# A nanobody against a putative proteasome-type protease

The nanobody covers a surface of the putative proteasome-type protease made mostly of strands and loops, with helical residues along one side. All structures and binding effects described here are computed, and however plausible, none has been measured.

Target sequence: MTYCLAITMDAGLVFASDSRTNAGADQVSTYSKMHTFEVDEDRVFVLLTAGNLATTQAVLARLKRDIEDNVEESLHTVRGMSDAAEYLGRVNREEQEKHGEALTKAGFRADASFIIGGQFAGQEPEIYLVYPQGNFITASSHTRFLQIGESKYGKPILDRIVSHDGDLGDAARCALVSIDSTMRSNVTVGPPIEVIVYERDSLTFEHYLCLEADDTYLTDLKRAWDDNIKAAFRDLPRFDWEAARGSKRRGTEVTVNRRSTRKPSKKTG

Starting nanobody, numbered sequentially along the chain: QLQLVESGGGLVQAGGSMRLSCAASRNIGVFEVGWHRQAPGKQRELVAKITRFETDYADSVKGRFTISRDNTKNTVYLQMNSLKVEDTAVYYCAAGLTLQTSAYWGQGTQVTVSS

The target strand from M34 to E38 runs through the site and meets all three binding loops. CDR1 also reaches a hydrophobic patch formed by target I196, F205 and Y208. CDR2 lies against target S32 and E194, and CDR3 extends toward target E68. Each design is made from the current lead, the best design up to that point, and compared with it. Mutations are always in the nanobody.

## CDR1 and CDR3 around the central strand

The first design combines R26N and F31N in CDR1. R26 forms a salt bridge with target E38, hydrogen-bonds to target T204 and rests against target E206, while F31 touches target E38. This variant may well bind less tightly than the starting design, the prediction indicates, and it is set aside. It cannot be placed reliably on the target, so its contacts are unknown. Loss of the charge pair is a plausible cause, although the two mutations are not separated.

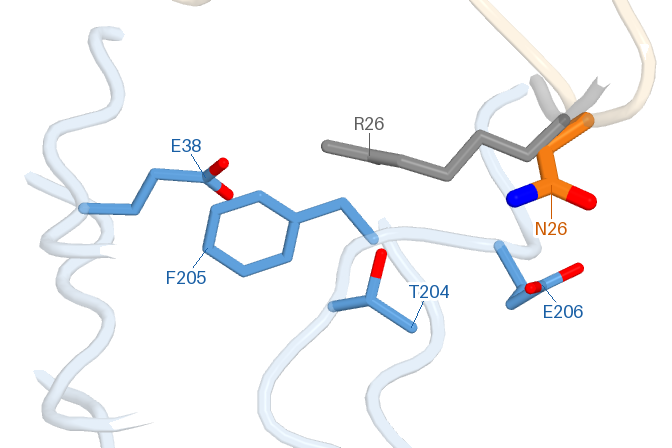
R26N is shown near target E38, T204, F205 and E206, with the old side chain gray, the new one orange and target residues blue. Here and below, any dashes link polar atoms that lie close in one sampled model; the text follows the consensus of the predictions, so the two can differ.

T101P replaces a CDR3 threonine that touches target E68. Modelling suggests far better binding, and this design becomes the current lead. P101 lies against both target I67 and E68. Nearby, nanobody T98 and L99 gain contact with target H35, and T98 hydrogen-bonds to the backbone of target T36, although nanobody N27 loses its bond to target E206. Proline restricts the backbone and may hold CDR3 in a shape that fits the strand.

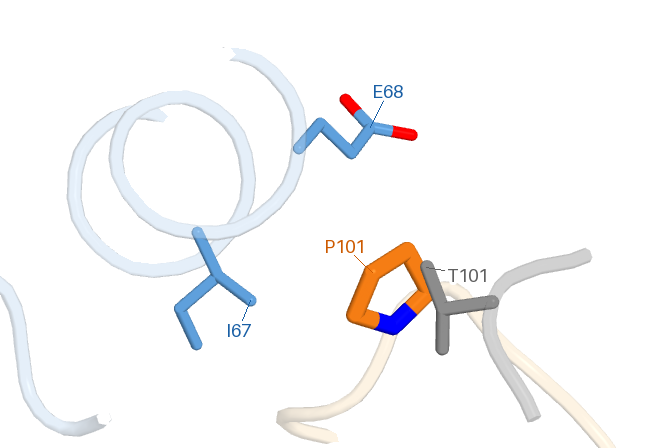
T101P is shown with target I67 and E68.

The next design pairs G29Y with L99V. G29 only grazes target Y208, whereas L99 contacts target H35, T36, F37 and L47 and shares a backbone hydrogen bond with target T36. According to the prediction, the variant binds worse than the current lead and is not kept. Y29 rests on target Y208, but V99 touches only target F37 and L60, and nanobody V30 loses part of its packing. The shorter, branched valine may pair poorly with the strand, or the bulky tyrosine may displace CDR1.

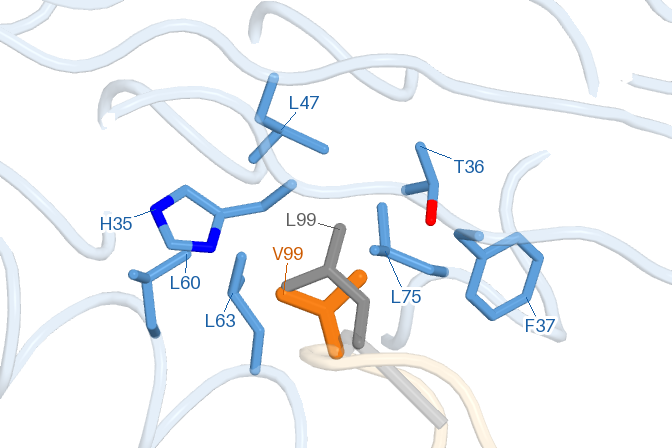
L99V is shown among target residues including H35, T36, F37, L47 and L60.

V30D alters a CDR1 valine that nestles among target T36, I196, F205 and Y208. The predicted hold on the target is far looser, so valine stays. No dependable bound arrangement emerges, but burying a charge in this largely hydrophobic patch is likely to be costly.

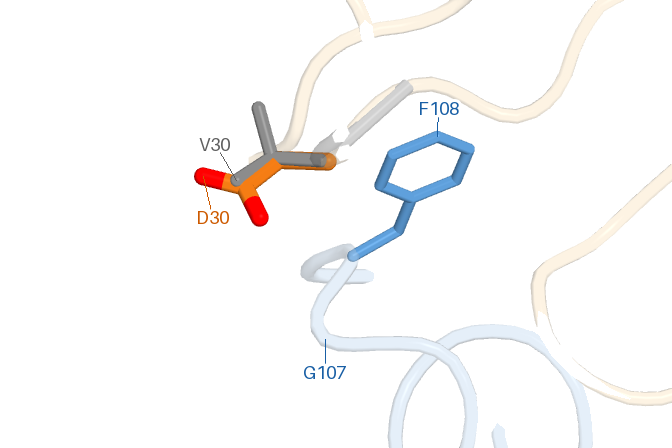
V30D is shown with target G107 and F108, with the old binder overlaid on the new pose.

T98S and P101T together change CDR3. T98 touches target H35 and bonds to the backbone of target T36, while P101 meets target I67 and E68. With these mutations, computed binding appears greatly diminished, and neither is retained. S98 makes no stable contact, T101 reaches only target E68, and nanobody L99 loses target H35. This largely undoes the contacts that arrived with proline, so the reversion could explain much of the loss, though serine may contribute.

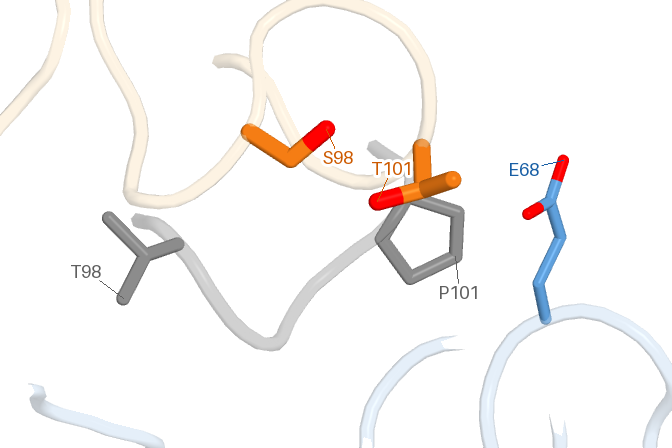
T98S and P101T are shown with target E68, with the old binder overlaid on the new pose.

## CDR2 and the neighbouring hydrophobic patch

R52P replaces a CDR2 arginine that forms a salt bridge with target E194, hydrogen-bonds to target S32 and the M34 backbone, and touches target Y208. Taken alone, R52P is predicted to bind about as tightly as the current lead, which stays in place. P52 sits against target Y208 and C210, and nanobody F53 loses target Y31. The contacts do not readily explain why losing so much polar bonding costs so little.

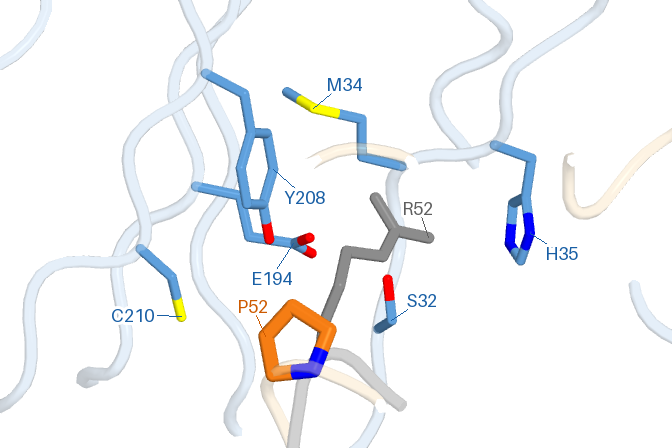
R52P is shown with target S32, M34, H35, E194, Y208 and C210.

Another design combines V30I with P101T. V30 contacts target T36, I196, F205 and Y208, and P101 contacts target I67 and E68. The calculation suggests far poorer binding, and the pair is dropped. I30 keeps only target T36 and Y208, T101 keeps only target E68, and nanobody T98 loses target H35. Removing proline may suffice to explain the result, so the cost of isoleucine itself remains uncertain.

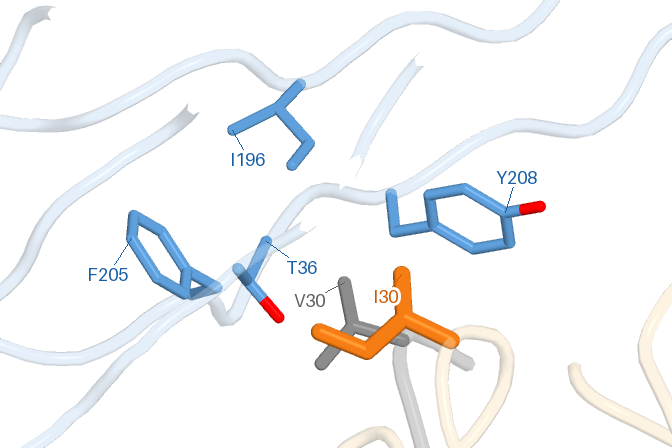
V30I is shown with target T36, I196, F205 and Y208.

N27L in CDR1 comes with F53M in CDR2. N27 touches target E206, and the F53 ring contacts target S19, T30, Y31, S32, P192, E194 and C210. According to the prediction, the variant binds much like the current lead, and it is not adopted. L27 adds target H207, while M53 retains target S19, S32, P192 and E194. Methionine may be an adequate hydrophobic substitute for the ring, or the two mutations may offset each other.

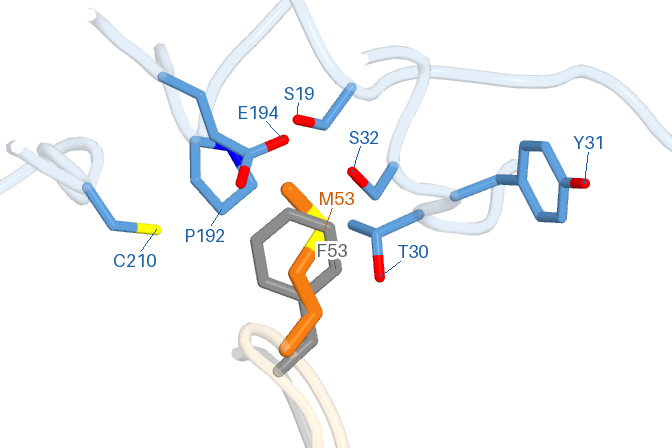
F53M is shown with target S19, T30, Y31, S32, P192, E194 and C210.

## The surface around target T36, F37 and E38

Q100G removes the side chain of a CDR3 glutamine that leans on target F37 and hydrogen-bonds to the backbone of target E38. The expected effect is a looser hold, so glutamine remains. G100 has no lasting contact, and nanobody L97 loses target E38. Besides giving up these interactions, glycine probably makes the loop more flexible.

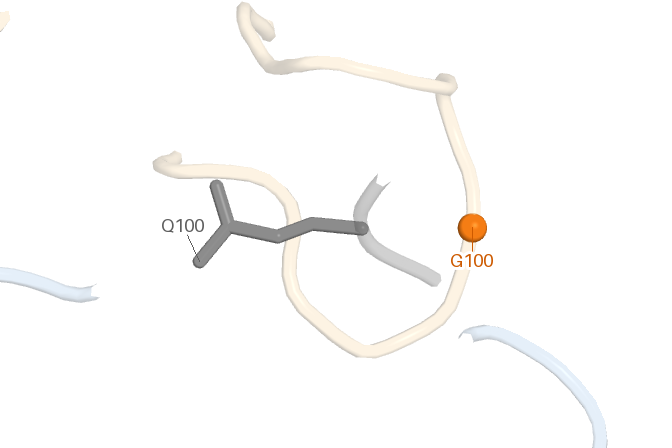
Q100G is shown with the old binder overlaid on the new pose and no target residue near enough to draw.

G29A and F31M flank V30 in CDR1. In the current lead, G29 just brushes target Y208 and F31 has no consistent contact. With both mutations present, predicted binding appears enhanced, and this design becomes the current lead. A29 and M31 only skim target Y208 and E38, respectively, but nanobody L97 gains target F205 and nanobody Y104 gains a hydrogen bond to target E38. The benefit may be indirect, through loop positioning, and cannot be assigned to either mutation.

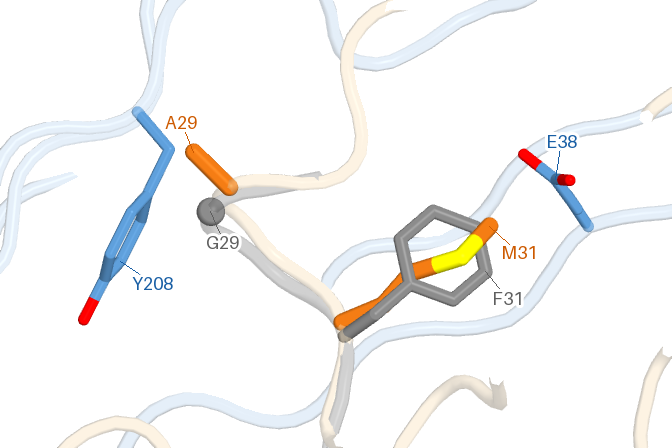
G29A and F31M are shown with target E38 and Y208.

V30N is then combined with M31F. V30 now contacts target T36, F205 and Y208, and M31 lies at the margin of target E38. On the prediction, this variant may well bind less tightly than the current lead, and it is discarded. N30 hydrogen-bonds to target T36 and touches target Y208 but loses target F205. F31 finds no stable partner, and the bond from nanobody Y104 to target E38 disappears. A polar residue may suit the patch poorly, though the reversion at position 31 could also be responsible.

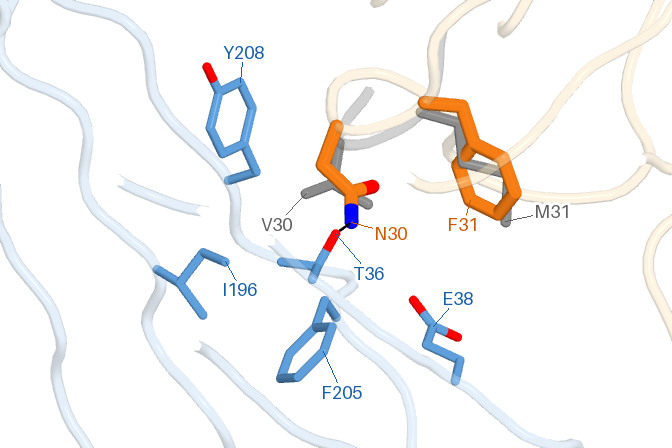
V30N and M31F are shown with target T36, E38, I196, F205 and Y208.

T51E in CDR2 accompanies L97N in CDR3. T51 has no persistent target contact, whereas L97 lies against target T36, F37, E38 and F205. Modelling suggests better binding, and both mutations pass into the current lead. E51 likewise makes no persistent contact. N97 stays against the strand and adds hydrogen bonds to target T36 and E38. Elsewhere, nanobody N27 regains its bond to the target E206 backbone, while nanobody Q100 loses its bond to target E38 and P101 loses target I67. An amide matching the strand's polar groups is a plausible explanation, but L97N is not tested alone.

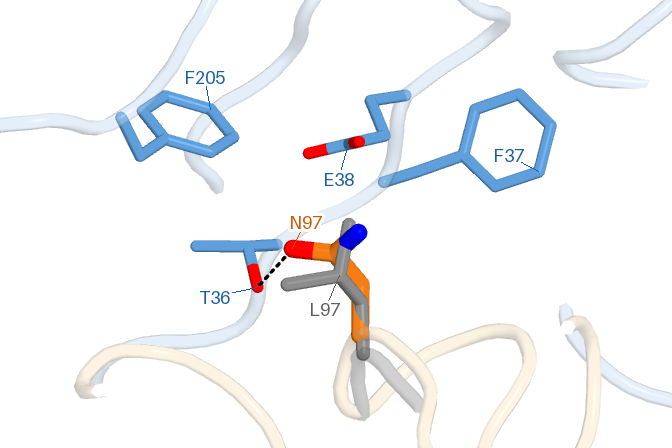
L97N is shown with target T36, F37, E38 and F205.

R26N, now on its own, replaces the arginine that pairs with target E38 and hydrogen-bonds to target T204. According to the prediction, it binds worse than the current lead, so arginine is kept. N26 holds no steady contact, nanobody V30 loses target T36, and nanobody Y104 loses its bond to target E38. Asparagine probably lacks both the reach and the charge that this acidic site favors.

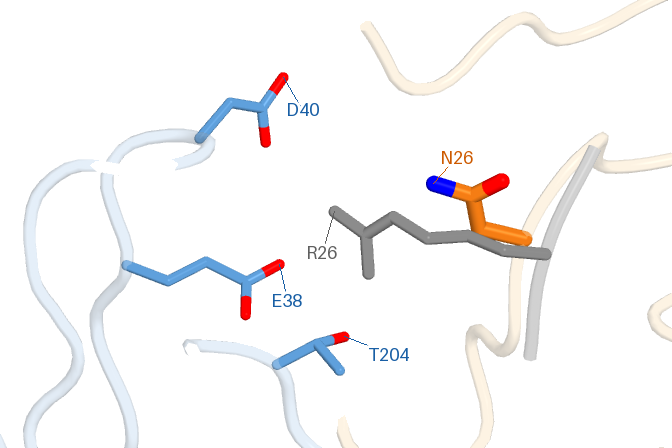
R26N is shown with target E38, D40 and T204.

R26T and V30P change that same arginine and the valine lying on target T36, F205 and Y208. The computed hold is far looser, and the current lead stands. T26 engages nothing consistently, and P30 retains only target Y208. Losing the salt bridge and hydrophobic packing together likely accounts for the large drop, and proline may also distort CDR1.

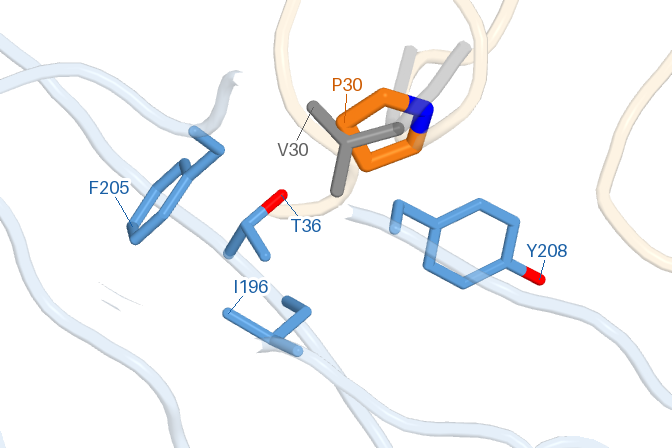
V30P is shown with target T36, I196, F205 and Y208.

## The interface as a whole

The best design overall carries G29A, F31M, T51E, L97N and T101P, and is predicted to bind far better than the starting nanobody, with a confidently modelled interface.

Final sequence: QLQLVESGGGLVQAGGSMRLSCAASRNIAVMEVGWHRQAPGKQRELVAKIERFETDYADSVKGRFTISRDNTKNTVYLQMNSLKVEDTAVYYCAAGNTLQPSAYWGQGTQVTVSS

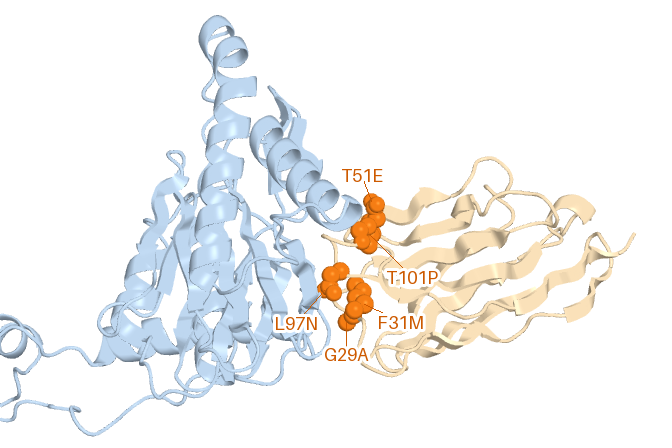
The final complex is shown with the target pale blue, the nanobody pale orange and side chains that differ from the start as orange spheres.

The predictions favor a CDR3 that fits closely along target H35 to E38. Proline at nanobody position 101 gives the clearest single gain, perhaps through loop shape, since its direct contacts fade in the final design. The favored loop also has a hydrogen-bonding asparagine at 97 (introduced with E51), threonine at 98, leucine at 99 and glutamine at 100.

In CDR1, the predictions favor a long, positive arginine at 26 facing target E38 and a compact, hydrophobic valine at 30 against target F205 and Y208, flanked by alanine at 29 and methionine at 31. CDR2 makes broad contact through R52 and F53 but appears more tolerant, accepting proline at 52 or, alongside N27L, methionine at 53.

The changes most clearly disfavored are a short neutral residue at 26, a negative charge at 30, glycine at 100 and a return to threonine at 101. The other replacements at 30, along with G29Y, T98S and L99V, lose ground in combinations that leave their individual effects unresolved.